The target is a barstar (barnase inhibitor) domain-containing protein from Streptomycetaceae.

Target sequence: MTATTVLDLQGVTTKSAFMERCAEQLRLPGWFGRNWDALYDCLTDLPDPERGGLRLVVRGWRDFAAAEPGEWRTARRVLAEAEAFHDPAVLPLRVVLEEPTNDPS

Starting minibinder sequence: SKIEKIAKKALDVYKKYDKKVKDIKIEDFDPPYSYYNEDPDDYEVYVWRLRNEGLVIRIYENLDKGDYEVEVKRNREVVLEFDEDGDIISISIR

Here is the predicted structure of the unmutated complex.
Amino acid sequence: MTATTVLDLQGVTTKSAFMERCAEQLRLPGWFGRNWDALYDCLTDLPDPERGGLRLVVRGWRDFAAAEPGEWRTARRVLAEAEAFHDPAVLPLRVVLEEPTNDPS
Amino acid sequence: SKIEKIAKKALDVYKKYDKKVKDIKIEDFDPPYSYYNEDPDDYEVYVWRLRNEGLVIRIYENLDKGDYEVEVKRNREVVLEFDEDGDIISISIR
């Protein structure tokens, strides 16, 4: 029942590129202000009650983590806070940080 | 506060269109939070959520004009405009 969406961060090395990927790949609303607070707000609304929640797979984050470790720490915090906001028994948001695989690109 | 009064008014309007939440009061919501949003315009955004019902109230305060747009959403979506005095200007049902 739970839908799966991928946030693919391959090639992302800046906060601006990260926010644009979020807006594009998560289909965030046009009012999304591309800041951490706005992202948190959007993520808490991301699971659709009519579809029973969302599994969000965050993939390819190695370059961002290396280039902007402070921003990546903030991204992880925001994702974790949004996940924790949702009641998994009612309308879950589950965030999976996909581990880097064998090849760095 | 004016923001809380706006939230209460918006919730009361929403309840006319979603009877499952007719008995919910603003005090039942999680503590509200707010954040500043400078793009595309300068807005302060205030958020109330009723976690287990999926009900959200968002108030967008336009910091330049001083008016408010309010979104209340669960299974229906109601959008309201308020003037700077906190009075409803328009209601739109989606």

All structures and binding outcomes here are computed predictions, not laboratory measurements.

Problem: The starting binder is the first parent sequence. What happens on changing its tyrosine 35 to arginine, in strand 1?

Solution: The mutant is predicted to bind worse. An aromatic ring gives way to a flexible, positive side chain, but neither binder is placed reliably enough for contacts to explain the loss.

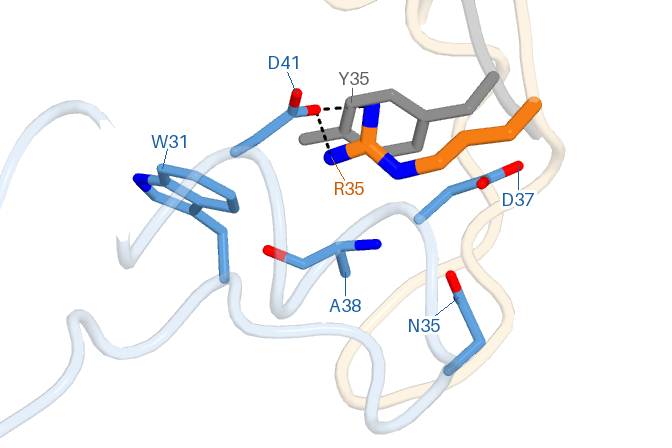
Tyrosine 35 (old, gray) to arginine (new, orange), with target Trp31, Asn35, Asp37, Ala38 and Asp41 (blue). Only one of the repeated predictions is pictured each time, with dashes for its possible hydrogen bonds; the discussion ignores those that don't recur across predictions.

Problem: What about arginine 49 to serine, in strand 2?

Solution: Predicted binding is worse. Serine gives up reach and charge, though with the docking uncertain, no lost partner can be named.

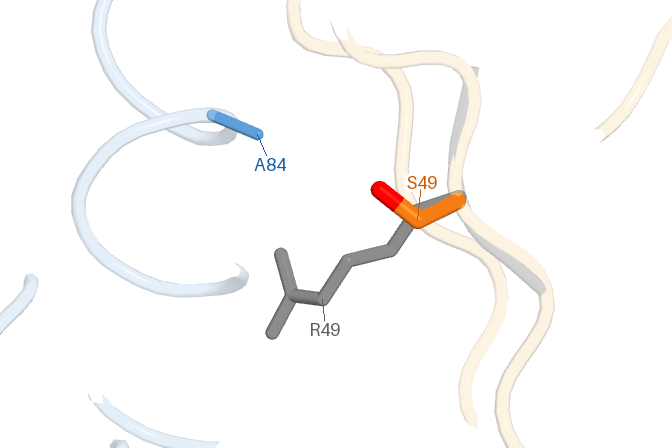
Arginine 49 to serine, overlaid in the mutant's pose near target Ala84.

Problem: How does changing asparagine 52 to glycine, in a loop, fare?

Solution: It is predicted to bind worse. Glycine may loosen the loop, but there is no dependable pose to confirm this.

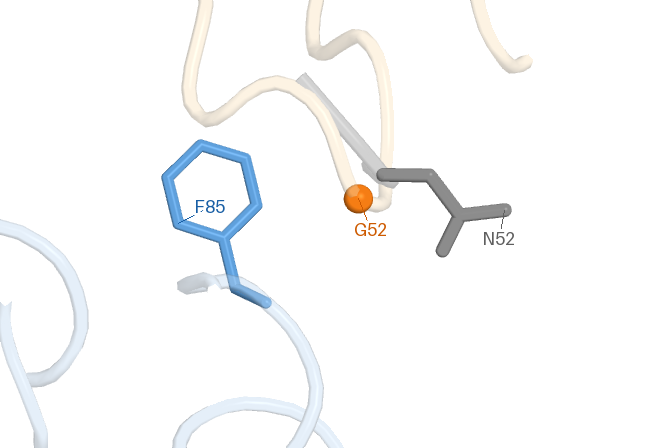
Asparagine 52 to glycine, overlaid in the mutant's pose near target Phe85.

Problem: What follows from asparagine 37 to aspartate, valine 45 to isoleucine and arginine 58 to leucine, across strands 1 to 3?

Solution: The combination is predicted to bind worse. The strands become more negative, but the placement stays uncertain and the effects cannot be separated.

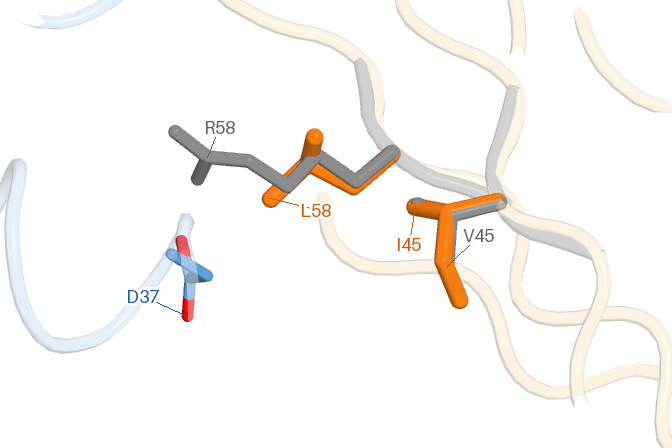
Arginine 58 to leucine and valine 45 to isoleucine, overlaid in the mutant's pose near target Asp37.

Problem: What does arginine 51 to serine, in a loop, do?

Solution: Binding is predicted to worsen. A long, positive side chain disappears, but neither complex is defined well enough to show why that matters.

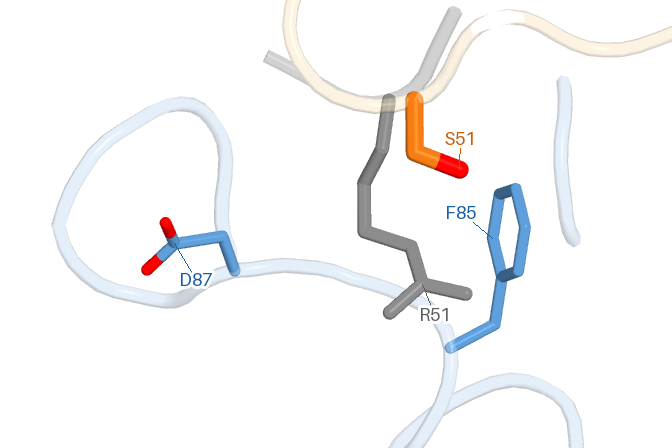
Arginine 51 to serine, with target Phe85 and Asp87.

Problem: How does tyrosine 35 to asparagine, in strand 1, compare with the parent sequence?

Solution: It is predicted to bind worse, again without a trustworthy pose. Like arginine, this small amide appears to be a poor substitute for tyrosine.

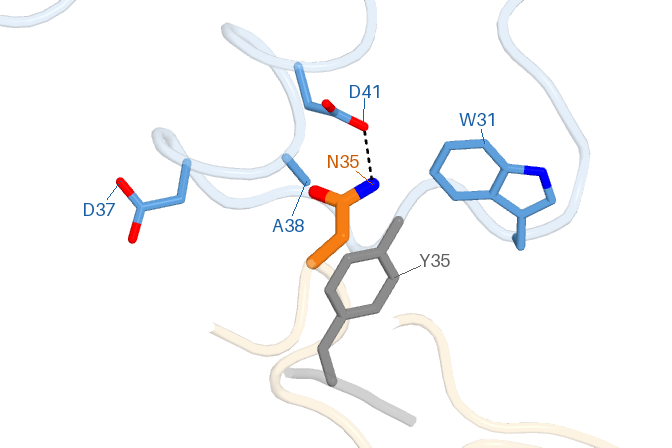
Tyrosine 35 to asparagine, overlaid in the mutant's pose near target Trp31, Asp37, Ala38 and Asp41.

Problem: What does valine 45 to isoleucine, in strand 2, do alone?

Solution: This mutant is predicted to bind far better and becomes the parent sequence. The binder now docks convincingly, yet its Ile45 makes no consistent target contact, so the extra methyl group may act indirectly. The accompanying changes at 37 and 58, singly or together, apparently masked this benefit earlier.

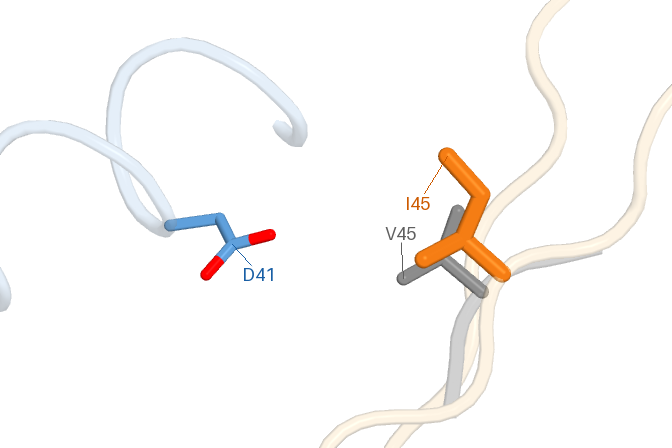
Valine 45 to isoleucine, with target Asp41.

Problem: What comes of tyrosine 36 to proline, in strand 1?

Solution: Predicted binding is far worse. Binder Tyr36 only grazes target Asn35, yet the mutant loses its reliable placement. Proline lacks a backbone amide hydrogen and probably disrupts the strand.

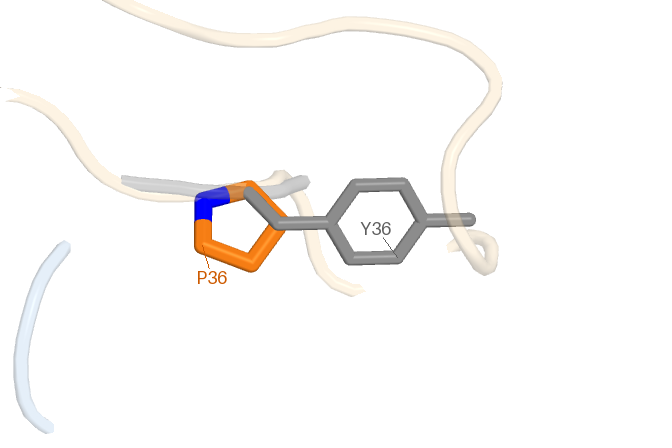
Tyrosine 36 to proline, overlaid on the parent's pose.

Problem: What about tyrosine 60 to phenylalanine, in strand 3?

Solution: The mutant is predicted to bind far better, and the change is kept. The ring still rests against target Trp31 but loses its hydrogen bond to it, while binder Glu71 comes near the like-charged target Asp45. Neither difference readily explains the gain; perhaps a purely nonpolar ring fits the tryptophan better.

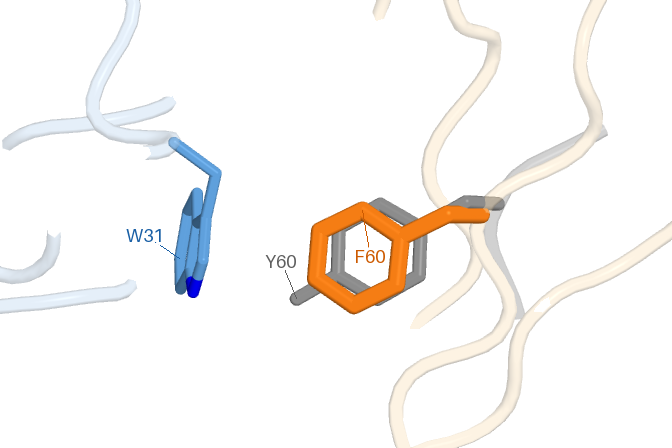
Tyrosine 60 to phenylalanine, with target Trp31.

Problem: How does arginine 49 to lysine, in strand 2, fare?

Solution: Predicted binding is about the same, so the parent sequence stays. Lysine preserves the salt bridges to target Asp41 and Asp45 and the contacts with Thr44 and Phe85. Losing a hydrogen bond to the target's Thr44 backbone, and some packing elsewhere, seems to cost little.

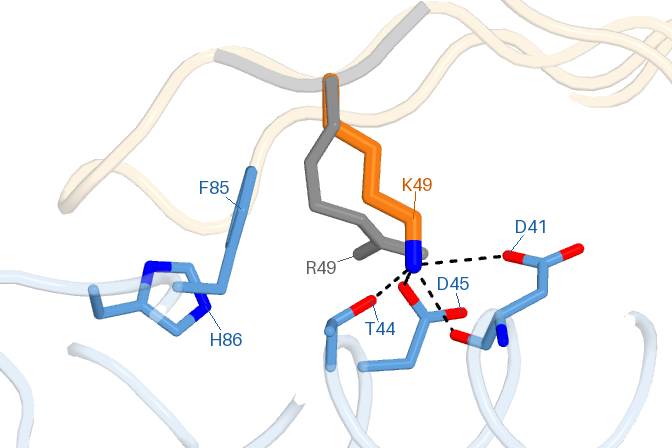
Arginine 49 to lysine, with target Asp41, Thr44, Asp45, Phe85 and His86.

Problem: What results from asparagine 37 to glutamine and valine 47 to arginine, in the strands, plus arginine 51 to tryptophan, in a loop?

Solution: Together they are predicted to bind far worse. Locally, each looks useful: binder Gln37 adds a hydrogen bond to target Gly33, binder Arg47 forms a salt bridge with target Asp41, and binder Trp51 spreads over target Phe85, His86 and Asp87. However, hydrogen bonds to the target backbone at Phe85 and Asp41 vanish, and binder Ile45 loses the contact it now has with target Trp31. The larger side chains may disturb the overall fit.

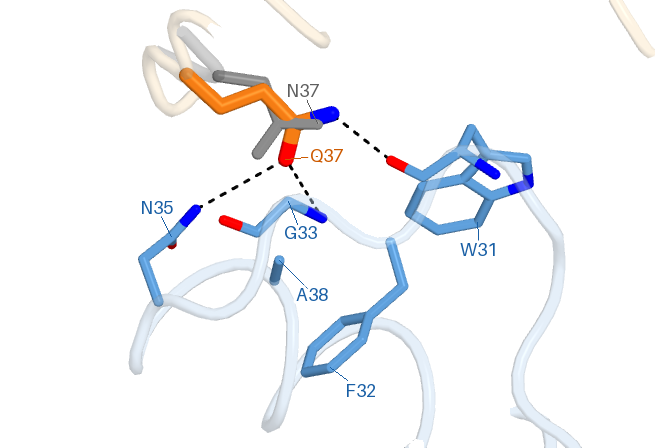
Asparagine 37 to glutamine, with target Trp31, Gly33 and Asn35.

Problem: What about aspartate 30 to leucine in a loop, asparagine 37 to aspartate in strand 1, and glycine 54 to serine in strand 3?

Solution: The mutant is predicted to bind far worse and cannot be placed reliably. In the parent, binder Asp30 touches target Phe85, binder Asn37 hydrogen-bonds to target Asn35 and the Trp31 backbone, and binder Gly54 skims target Pro49 and Leu91. Aspartate lacks asparagine's hydrogen-bond donor, but any of the changes could be responsible.

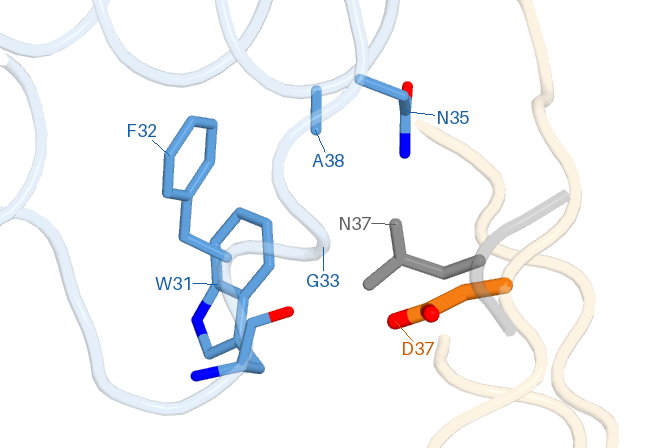
Asparagine 37 to aspartate, overlaid on the parent's pose near target Trp31, Gly33 and Asn35.

Problem: What if asparagine 37 to aspartate comes with arginine 58 to tyrosine, in strand 3, and arginine 74 to aspartate, in a loop?

Solution: Predicted binding is far worse, and the docking becomes uncertain. The parent's Arg58 forms salt bridges with target Asp41 and Asp45, and its Arg74 with target Glu50. Removing both while adding acids plausibly makes this negative surface repel the binder, though no change is isolated.

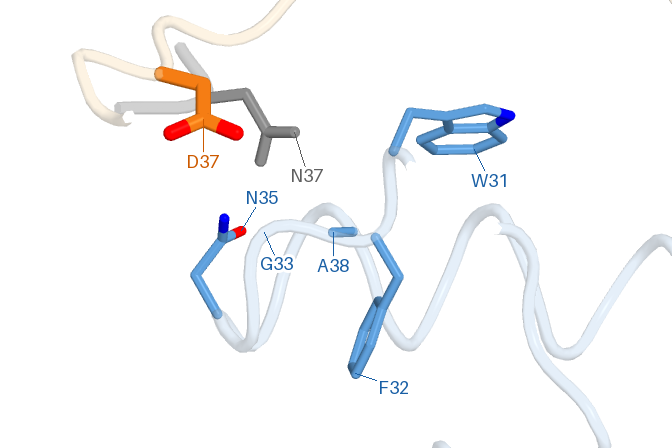
Asparagine 37 to aspartate, superposed on the parent's pose beside target Trp31, Phe32 and Asn35.

Problem: What does asparagine 52 to threonine, in a loop, do?

Solution: This mutant is predicted to bind far worse. Binder Asn52 hydrogen-bonds to target His86 through its own backbone, bonds to the target's Asp87 backbone and touches target Val90. Threonine holds none of these steadily, suggesting that its short, branched shape does not suit this meeting of loops.

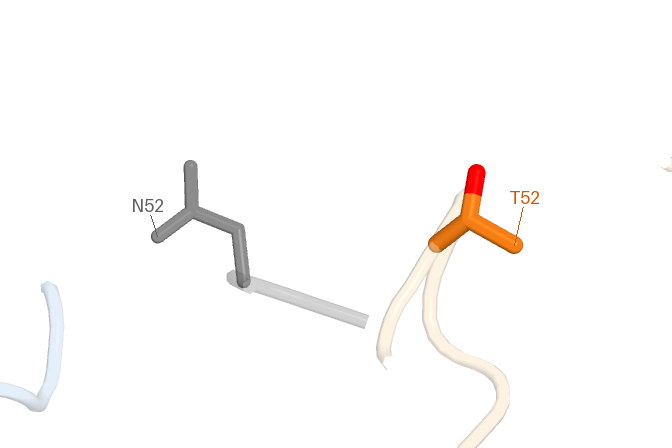
Asparagine 52 to threonine, overlaid in the mutant's pose.

Problem: How does tyrosine 35 to phenylalanine, in strand 1, fare?

Solution: It is predicted to bind far worse. The ring still lies against target Asp37, Ala38 and Asp41, and even reaches Trp31, but its hydrogen bond to Asp41 is gone. Binder Tyr33 bonds to that aspartate instead, while binder Asn52 loses its bond to target His86. The hydroxyl probably helps align the interface.

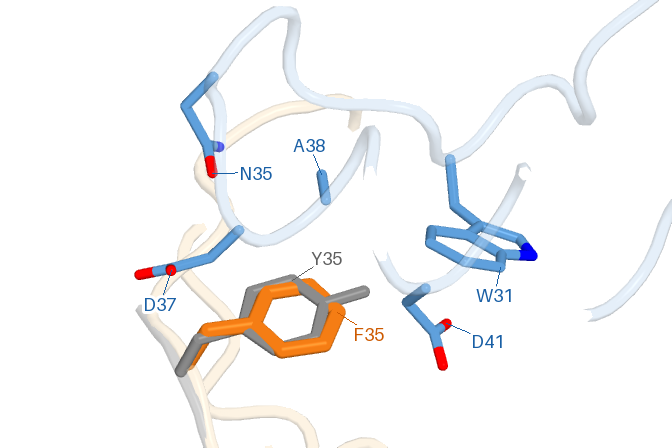
Tyrosine 35 to phenylalanine, with target Trp31, Asp37, Ala38 and Asp41.

Problem: What follows from arginine 49 to histidine, in strand 2, with glutamate 53 to isoleucine and asparagine 75 to serine, in loops?

Solution: The mutant is predicted to bind better, and all three changes enter the parent sequence. Binder His49 gives up the salt bridges but keeps a hydrogen bond to target Thr44 and nestles among Thr44, Asp45, Phe85 and His86. Binder Ile53 only brushes target Pro49, and binder Ser75 touches target Glu50 without the former hydrogen bond. Broader packing or the removal of an acid may help, but the credit cannot be divided.

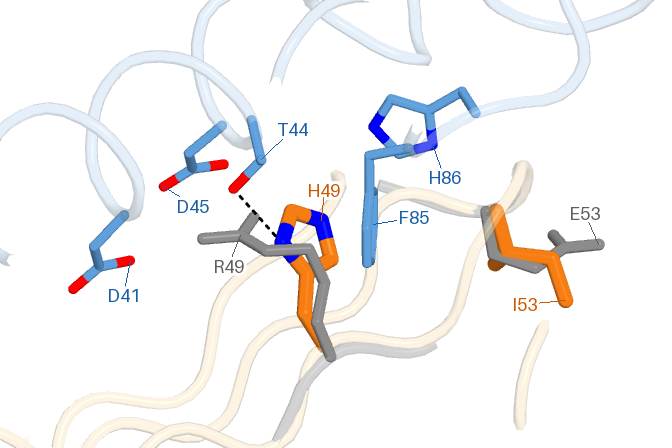
Arginine 49 to histidine and glutamate 53 to isoleucine, with target Thr44, Asp45, Phe85 and His86.

Problem: What about tyrosine 35 to leucine, in strand 1?

Solution: Predicted binding is worse. Leucine covers target Asp37, Ala38 and Asp41 but cannot hydrogen-bond to Asp41. Binder Tyr33 shifts from target Tyr40 to Asp41, and binder Asn37 loses its bond to target Asn35. As with phenylalanine, packing alone seems insufficient.

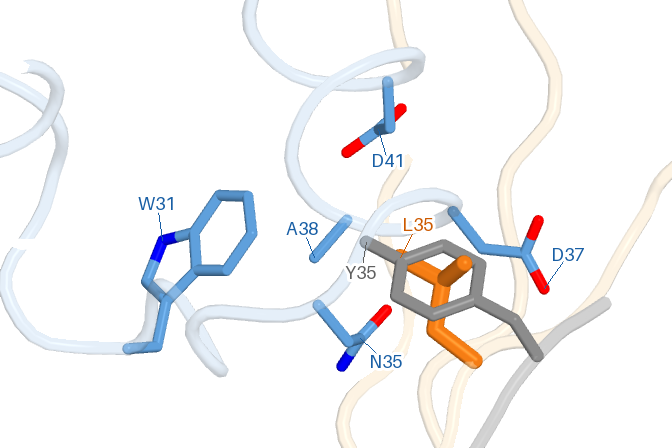
Tyrosine 35 to leucine, with target Asn35, Asp37, Ala38 and Asp41.

Problem: What comes of asparagine 37 to tyrosine and histidine 49 to tyrosine, in the strands, with arginine 51 to lysine, in a loop?

Solution: The mutant is predicted to bind far worse. Binder Tyr37 keeps the bond to the target's Trp31 backbone but loses the one to Asn35. Binder Tyr49 packs much like histidine, though its hydrogen bond moves to the backbone of target Thr44. Binder Lys51 still touches target Phe85, while binder Ser75 leaves target Glu50. The bulkier rings may fit poorly, but these modest shifts do not clearly explain so large a loss.

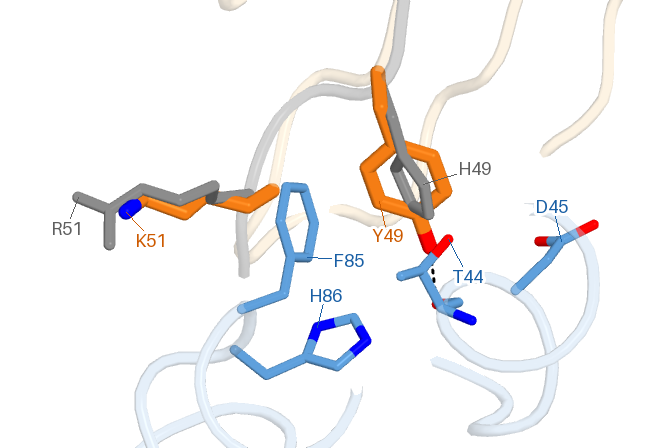
Histidine 49 to tyrosine and arginine 51 to lysine, with target Thr44, Asp45, Phe85 and His86.

The best design of the series carries Ile45, His49, Ile53, Phe60 and Ser75. It has a confidently modelled interface and is predicted to bind far better than the start.

Final sequence: SKIEKIAKKALDVYKKYDKKVKDIKIEDFDPPYSYYNEDPDDYEIYVWHLRNIGLVIRIFENLDKGDYEVEVKRSREVVLEFDEDGDIISISIR

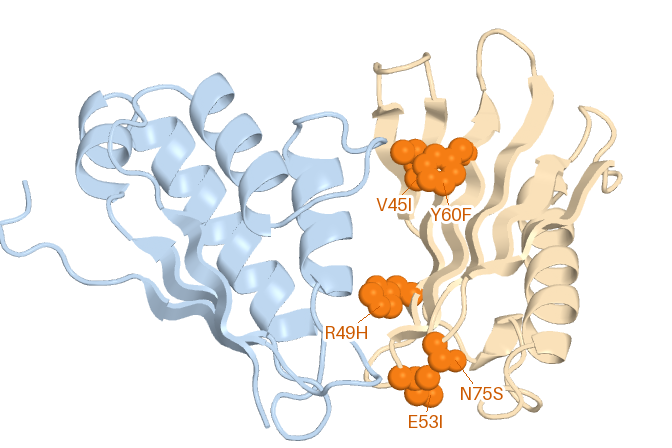
The final complex, with the target pale blue, the binder pale orange and side chains that differ from the start as orange spheres.

The predictions favor a binder whose strands cover the target's acidic helix and nearby Trp31. That tryptophan is best met by nonpolar side chains, the binder's Ile45 and Phe60. Close by, specific hydrogen bonds appear important: binder Tyr35 to target Asp41, and binder Asn37 to target Asn35 and the Trp31 backbone. Binder Asn52 holds the target loop around His86 and Asp87.

Binder position 49 accepts arginine, lysine or, in the combination tried, histidine, all of which hydrogen-bond to target Thr44 and touch Phe85, a ring that binder Arg51 also contacts. Positive binder residues Arg58, Lys73 and Arg74 complement the target's Asp41, Asp45 and Glu50.

The predictions disfavor proline in strand 1 and replacement of binder Tyr35 or Asn52. On the less direct evidence of combined changes, they also disfavor making the binding face more negative or crowding it with several larger side chains.